The target is a putative ERF-like protein. The starting binder, a nanobody, is modelled against a patch of its beta strands and an adjoining loop.

Target sequence: MTSVVQLLSEISKEVGAVKKDQKNQAQKFNFRGIDQVVNATHAALTSHGVVATPRVIDKDTREITSGGGKRQAWVLLTVEYTFRGPDGDSVEAVVASEATDFADKATAKAMSVAYRTALLQVLHLPTDDPDPDSEYVERGASPAGELASLIRSKNLDMDAVKAQWAFVGGDGPISQSADEKAVGAMRKWVDQQ

Starting nanobody: QVQLVESGGGLVQPGRSLRLSCAASGYTFDFIIMAWYRQAPGKQRELVASIFLLGRTDYADSVKGRFTISRDNGKNTVYLQMNSLKPEDTAVYYCNVDDTEYWGQGTQVTVSS

Predicted complex (target, then binder):
């Protein structure tokens, strides 16, 4: 009996191996779009019997006017993805996503962003996008933001912080995390330091 | 009402960098979109960069690759990291939130030898 955590680790390795082979043949392969992430992960997920199911925990919608004066819908989603193995065990990833659209497609776009984010983080898939727009976004009084502030205030060893964050299943910047379970586990560890 | 305080401008040589800050207040909730505009003498105010709540960004073509917008939602503050500055970047820089009609005094950026 193989745990879903072990299966996800195996899937991550398989997807990494495929990317390496394709990069040698196609010269450039990266996870820039949702189709590339979905395509790269599909075979490995299905061969190991792992399914991912979404649950929208929260949705906020508003109409905004961007700097160009055009009206569009803005959607903010909090989505929980349950990754379930063939034996019925599972792990969860909670991600936040946002999207805009000038018509009625903002929610669908936000769901696509959420799925890509969950796949990249759960499977630890690297992105080599040189986009300088990769940025830190600090969410004020959120539990993740408070955790990040506490870590800075205690002046903890960042190598130890990084290792522990990965151990509790966290990924990406701590302050931007929507994974309340990982944030909570990390908080308990930080409090003991 | 919204209050906006820009800072970080100055006189710099071409090729150098500056980091602008803008503190925003007056809402009880996070701003959905924060943006930087600039206005050179004799020209209309133009959008430089914008950033949404979770970090999606848009840039004017003239600054792509050189400028980076970021935000700190806990402080309601938006930043503009301006690298590889050119004389054409000389302007008063203003921030804006949620595309409101409120503007601060701006901060002057001058790029010259």

Nanobody I32 in CDR1 lies against target R62 and W74. In CDR2, F52 meets target I64, W74 and T100, while positions 53 to 56 make backbone hydrogen bonds to target E98. Residues belong to the nanobody unless marked as the target's, and numbering is sequential along each chain, with no antibody scheme.

Nothing here is measured in a lab: both the structures and the effects of substitutions are computed. Each mutant is made from and compared with the parent, the best design so far.

What does L to Q at position 53 in CDR2 do?

Prediction: Affinity is lower. L53 bonds to target E98 through its backbone, which glutamine could also do. The mutant cannot be placed reliably, so the cause is unclear.

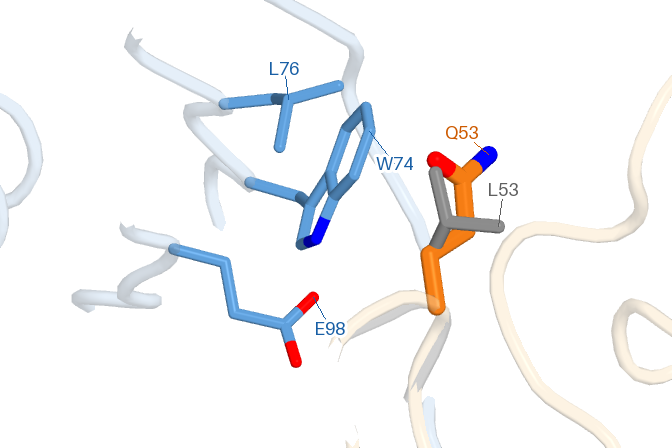
L53Q overlaid on the parent's pose, with the old side chain gray, the new one orange, and target W74, L76 and E98 blue. Each close-up shows one of several predicted models, with close polar atoms joined by dashes; the text follows the consensus of the predictions, so the two can differ.

What about D to N at position 99 in CDR3?

Prediction: This mutant has lower predicted affinity. D99 only grazes target T65 and S66. Its charge may matter, but there is no dependable mutant pose to show how.

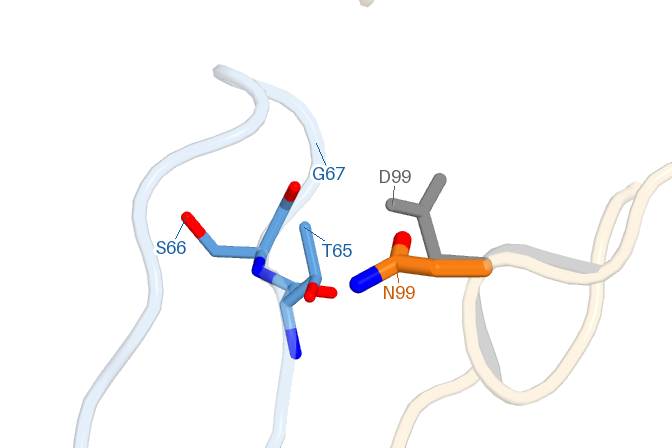
D99N overlaid on the parent's pose near target T65, S66 and G67.

How do R to L at position 56 and Y to F at position 59, both in CDR2, fare?

Prediction: Affinity is higher, and this mutant becomes the parent. In a shifted pose, L56 keeps the backbone bond to target E98 and trades arginine's hydrogen bond to target T100 for packing against target E98, A99 and T100. Position 59 makes no stable contact before or after. Leucine's nonpolar bulk plausibly suits this strand, though neither substitution is tested alone.

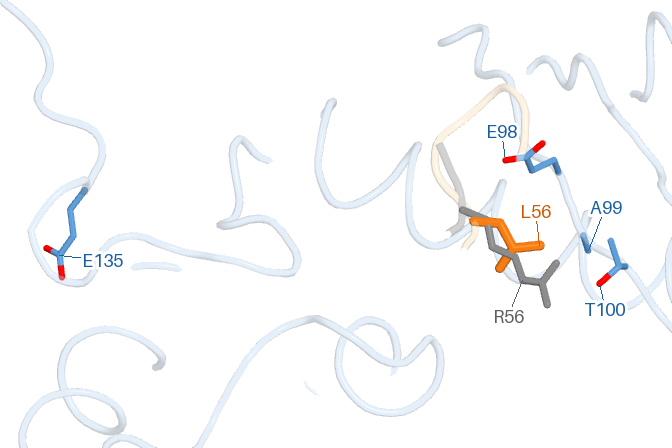
R56L beside target E98, A99, T100 and E135.

What follows from L to R at position 56 with D to N at position 99?

Prediction: The pair gives far lower predicted affinity. In the parent, L56 rests on the strand, while D99 touches target T65 and bonds to its backbone. Both sets of contacts may suffer, but the mutant's placement is uncertain.

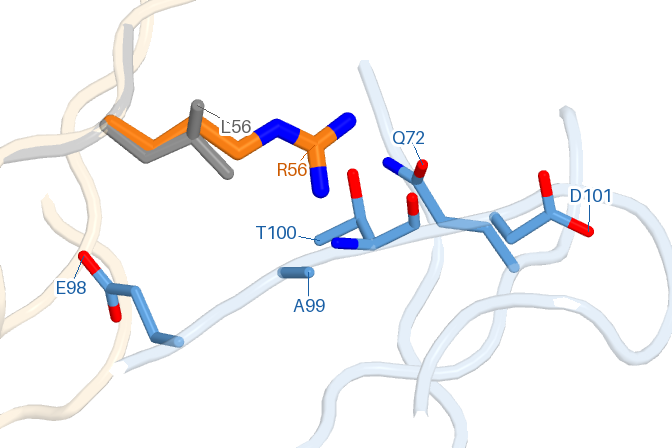
L56R overlaid on the parent's pose near target Q72 and E98 to D101.

What does I to W at position 32 in CDR1 do?

Prediction: Affinity comes out higher, and W32 is carried forward. Tryptophan keeps the contacts with target R62 and W74 and also reaches target I64, suggesting that its broad ring fills this patch better. As the pose adjusts, L53 meets target L76, and D58 meets target S66 and hydrogen-bonds to target Q72. Framework L47 leaves target G67.

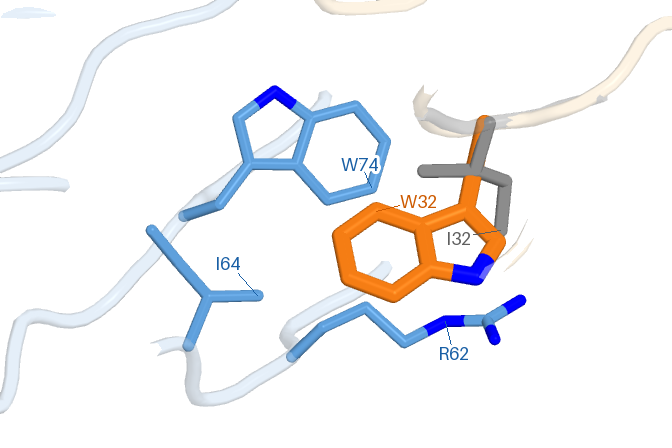
I32W in the mutant's pose, with target R62, I64 and W74.

How does D to N at position 99 fare in this parent?

Prediction: Affinity is lower. D99 has no stable contact here, and N99 merely brushes target E63. The nanobody moves, bringing W32 against target D60 but breaking the bond from D58 to target Q72, so the cost may be indirect.

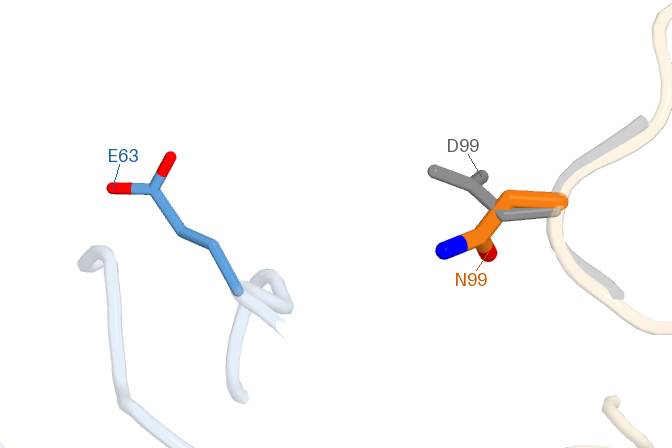
D99N in the mutant's pose near target E63.

What about I to T at position 33 in CDR1 with L to Y at position 56?

Prediction: Far lower affinity is expected. The pose shifts, and T33 loses isoleucine's light touch on target I64. Y56 retains target E98 and T100 but loses target A99. The ring may fit less snugly than leucine, or polar threonine may weaken CDR1's support.

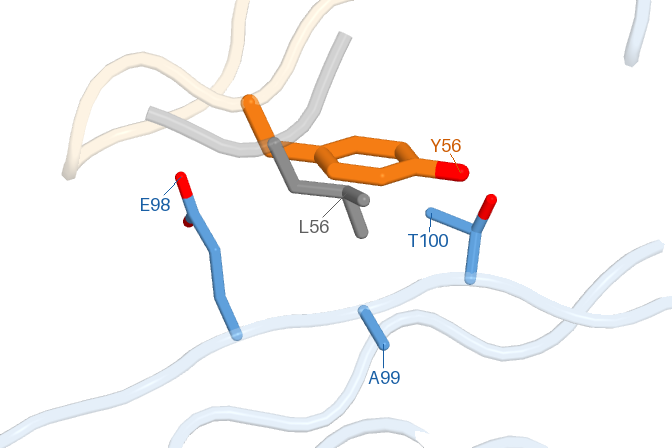
L56Y beside target E98, A99 and T100.

What happens with L to F at position 56 and D to P at position 58, both in CDR2?

Prediction: Affinity is much lower, and no reliable pose emerges. The parent's D58 hydrogen-bonds to target Q72 and the backbone of target G67, which proline's side chain cannot do. Phenylalanine may also crowd the strand where L56 sits.

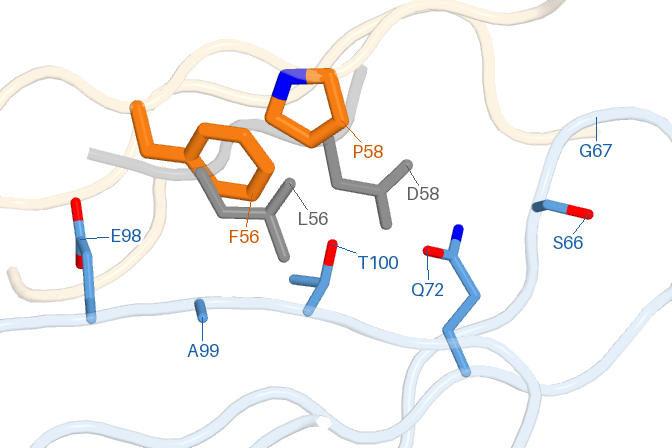
L56F and D58P with target S66, G67, Q72 and E98 to T100.

How do L to S at position 54 and D to L at position 58 affect CDR2?

Prediction: Together they give far lower predicted affinity. L54 nestles against target L76, A96, S97 and E98, a surface that small, polar serine probably cannot cover. Leucine at 58 also lacks aspartate's hydrogen-bonding group. The mutant's pose is uncertain, and either substitution could be responsible.

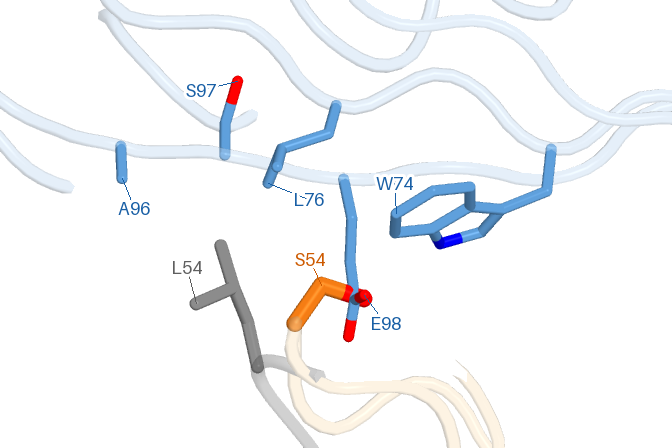
L54S overlaid on the parent's pose near target W74, L76 and A96 to E98.

What does G to P at position 55 in CDR2 do?

Prediction: Affinity is far lower. G55 makes a backbone hydrogen bond to target E98, whereas P55 hardly reaches it. Proline lacks the amide hydrogen and restricts the loop's shape, a likely explanation. The shifted pose puts F29 against target R152 but separates L53 from target L76 and breaks the bond from D58 to target Q72.

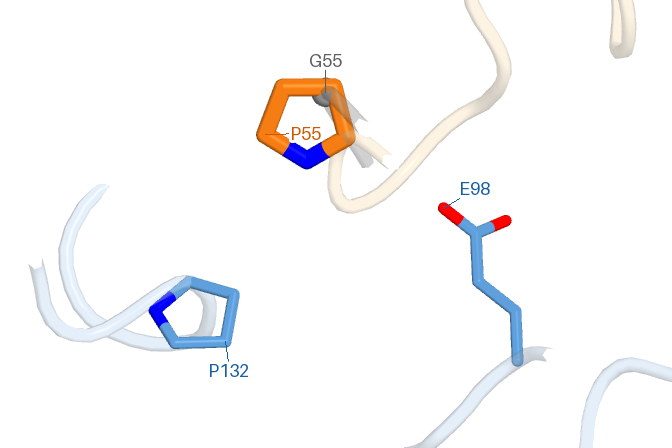
G55P in the mutant's pose, with target E98 and P132.

What follows from F to K at position 29 in CDR1 with T to S at position 100 in CDR3?

Prediction: Affinity is higher, and both substitutions join the parent. Neither position holds a steady contact before or after. The pose shifts, however, giving framework R19 a salt bridge to target E146 and framework Q81 a hydrogen bond to target R187, although R19 also nears that arginine's like charge. The new bonds may account for the gain, but the contacts do not show how either substitution brings them about.

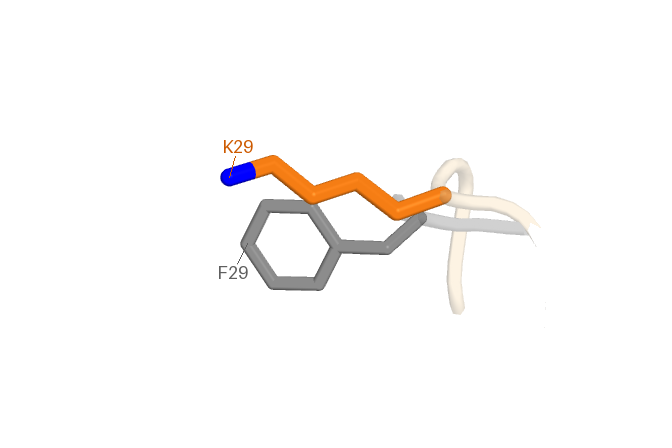
F29K in the mutant's pose, with no target residue near enough to draw.

What about E to D at position 101 in CDR3?

Prediction: Affinity is essentially unchanged, and the parent stays. The side chain shortens but keeps its charge, and neither version steadily engages the target.

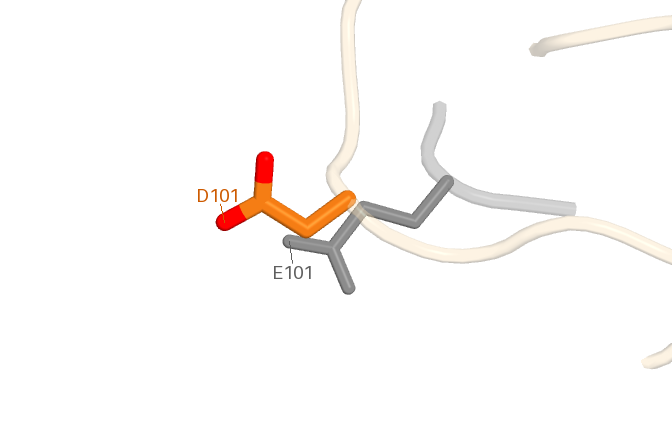
E101D, with no target residue within drawing range.

How do W to Y at position 32 and F to S at position 59 fare?

Prediction: The mutant's affinity is lower. Y32 keeps target R62 and W74 and hydrogen-bonds to target D60, but loses target I64. F59 skims target G67 and G68, and S59 only the former. The altered pose brings L47 to target T65 and gives D99 a salt bridge to target R71, while the framework bonds to target E146 and R187 disappear. The smaller ring may contribute, but its effect is not isolated.

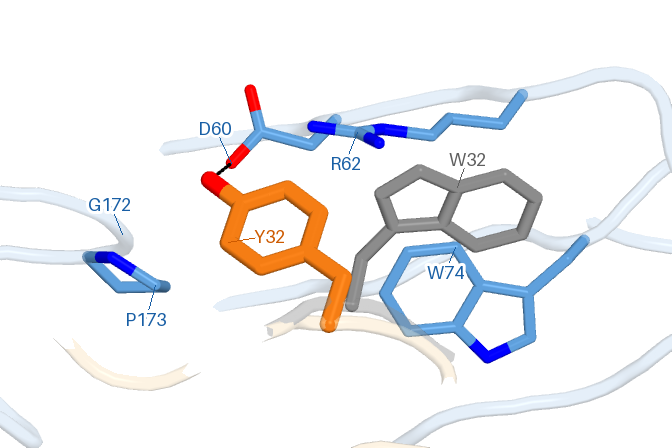
W32Y in the mutant's pose near target D60, R62 and W74.

What happens with L to R at position 54 and T to K at position 57, both in CDR2?

Prediction: Much lower affinity results. R54 holds on to target L76 and E98 but loses target A96 and S97 and a backbone bond to target R139. K57 loses threonine's backbone pairing with target E138. As the pose moves, R19 parts from target E146 and L53 from target L76. Long, charged side chains may prevent CDR2 from seating closely.

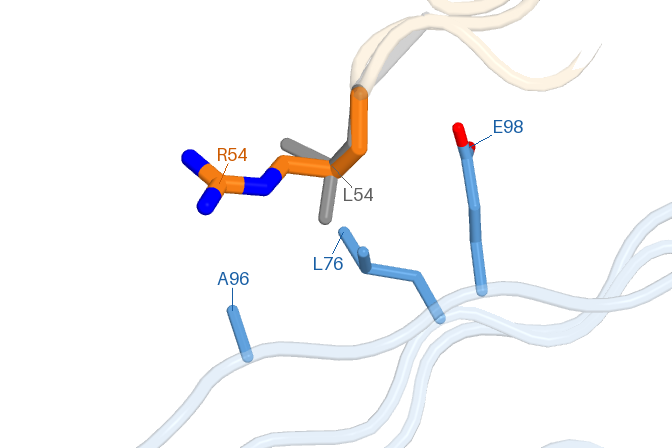
L54R in the mutant's pose, with target L76, A96 and E98.

What do I to N at position 51 and G to K at position 55 do in CDR2?

Prediction: Affinity is far lower. N51 loses a faint contact with target G140, and K55 keeps the bond to target E98 but loses glycine's backbone pairing with target G140. In the changed pose, I33, L47 and D99 gain target W74, T65 and R71 respectively, while R19 loses target E146 and W32 loses target I64. Position 55 may have little room for a side chain, though N51 could also unsettle the loop.

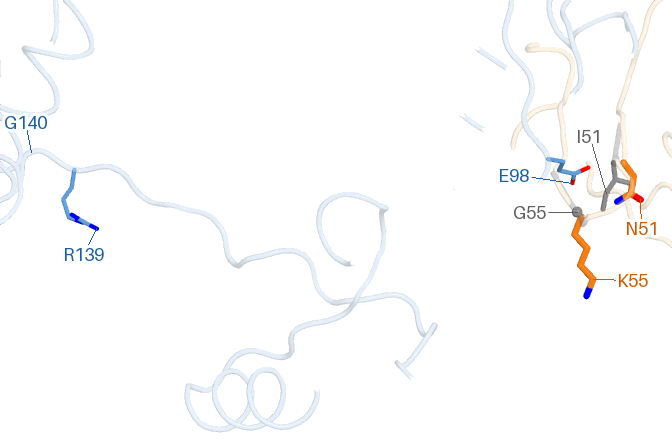
G55K and I51N with target E98, R139 and G140.

The best design overall carries F29K, I32W, R56L, Y59F and T100S. Its predicted affinity is far higher than the starting nanobody's, and its interface is modelled with confidence.

Final nanobody: QVQLVESGGGLVQPGRSLRLSCAASGYTKDFWIMAWYRQAPGKQRELVASIFLLGLTDFADSVKGRFTISRDNGKNTVYLQMNSLKPEDTAVYYCNVDDSEYWGQGTQVTVSS

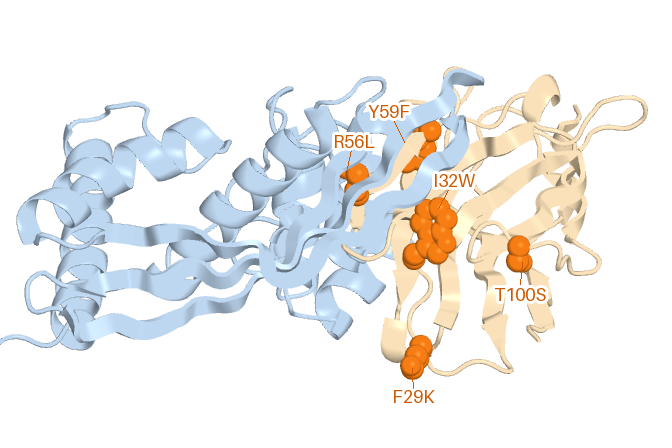
The final complex, with the target pale blue, the nanobody pale orange and side chains that differ from the start as orange spheres.

Against this target, the predictions favor a CDR2 whose backbone bonds to target E98 and the target's E138 to G140 loop, with glycine at 55 and leucines at 53, 54 and 56. They favor a broad aromatic ring at 32, joining F52 over target I64 and W74. Polar contacts complete the interface: D58 bonds to target G67 and Q72, and framework R19 and Q81 to target E146 and R187. Aspartate is preferred to asparagine at 99, and K29 with S100 helps, though direct contacts explain neither preference.

The predictions argue against proline at 55 and glutamine at 53. On evidence from paired substitutions only, they also disfavor serine or arginine at 54, lysine at 55 or 57, arginine or aromatic rings at 56, and side chains that cannot hydrogen-bond at 58.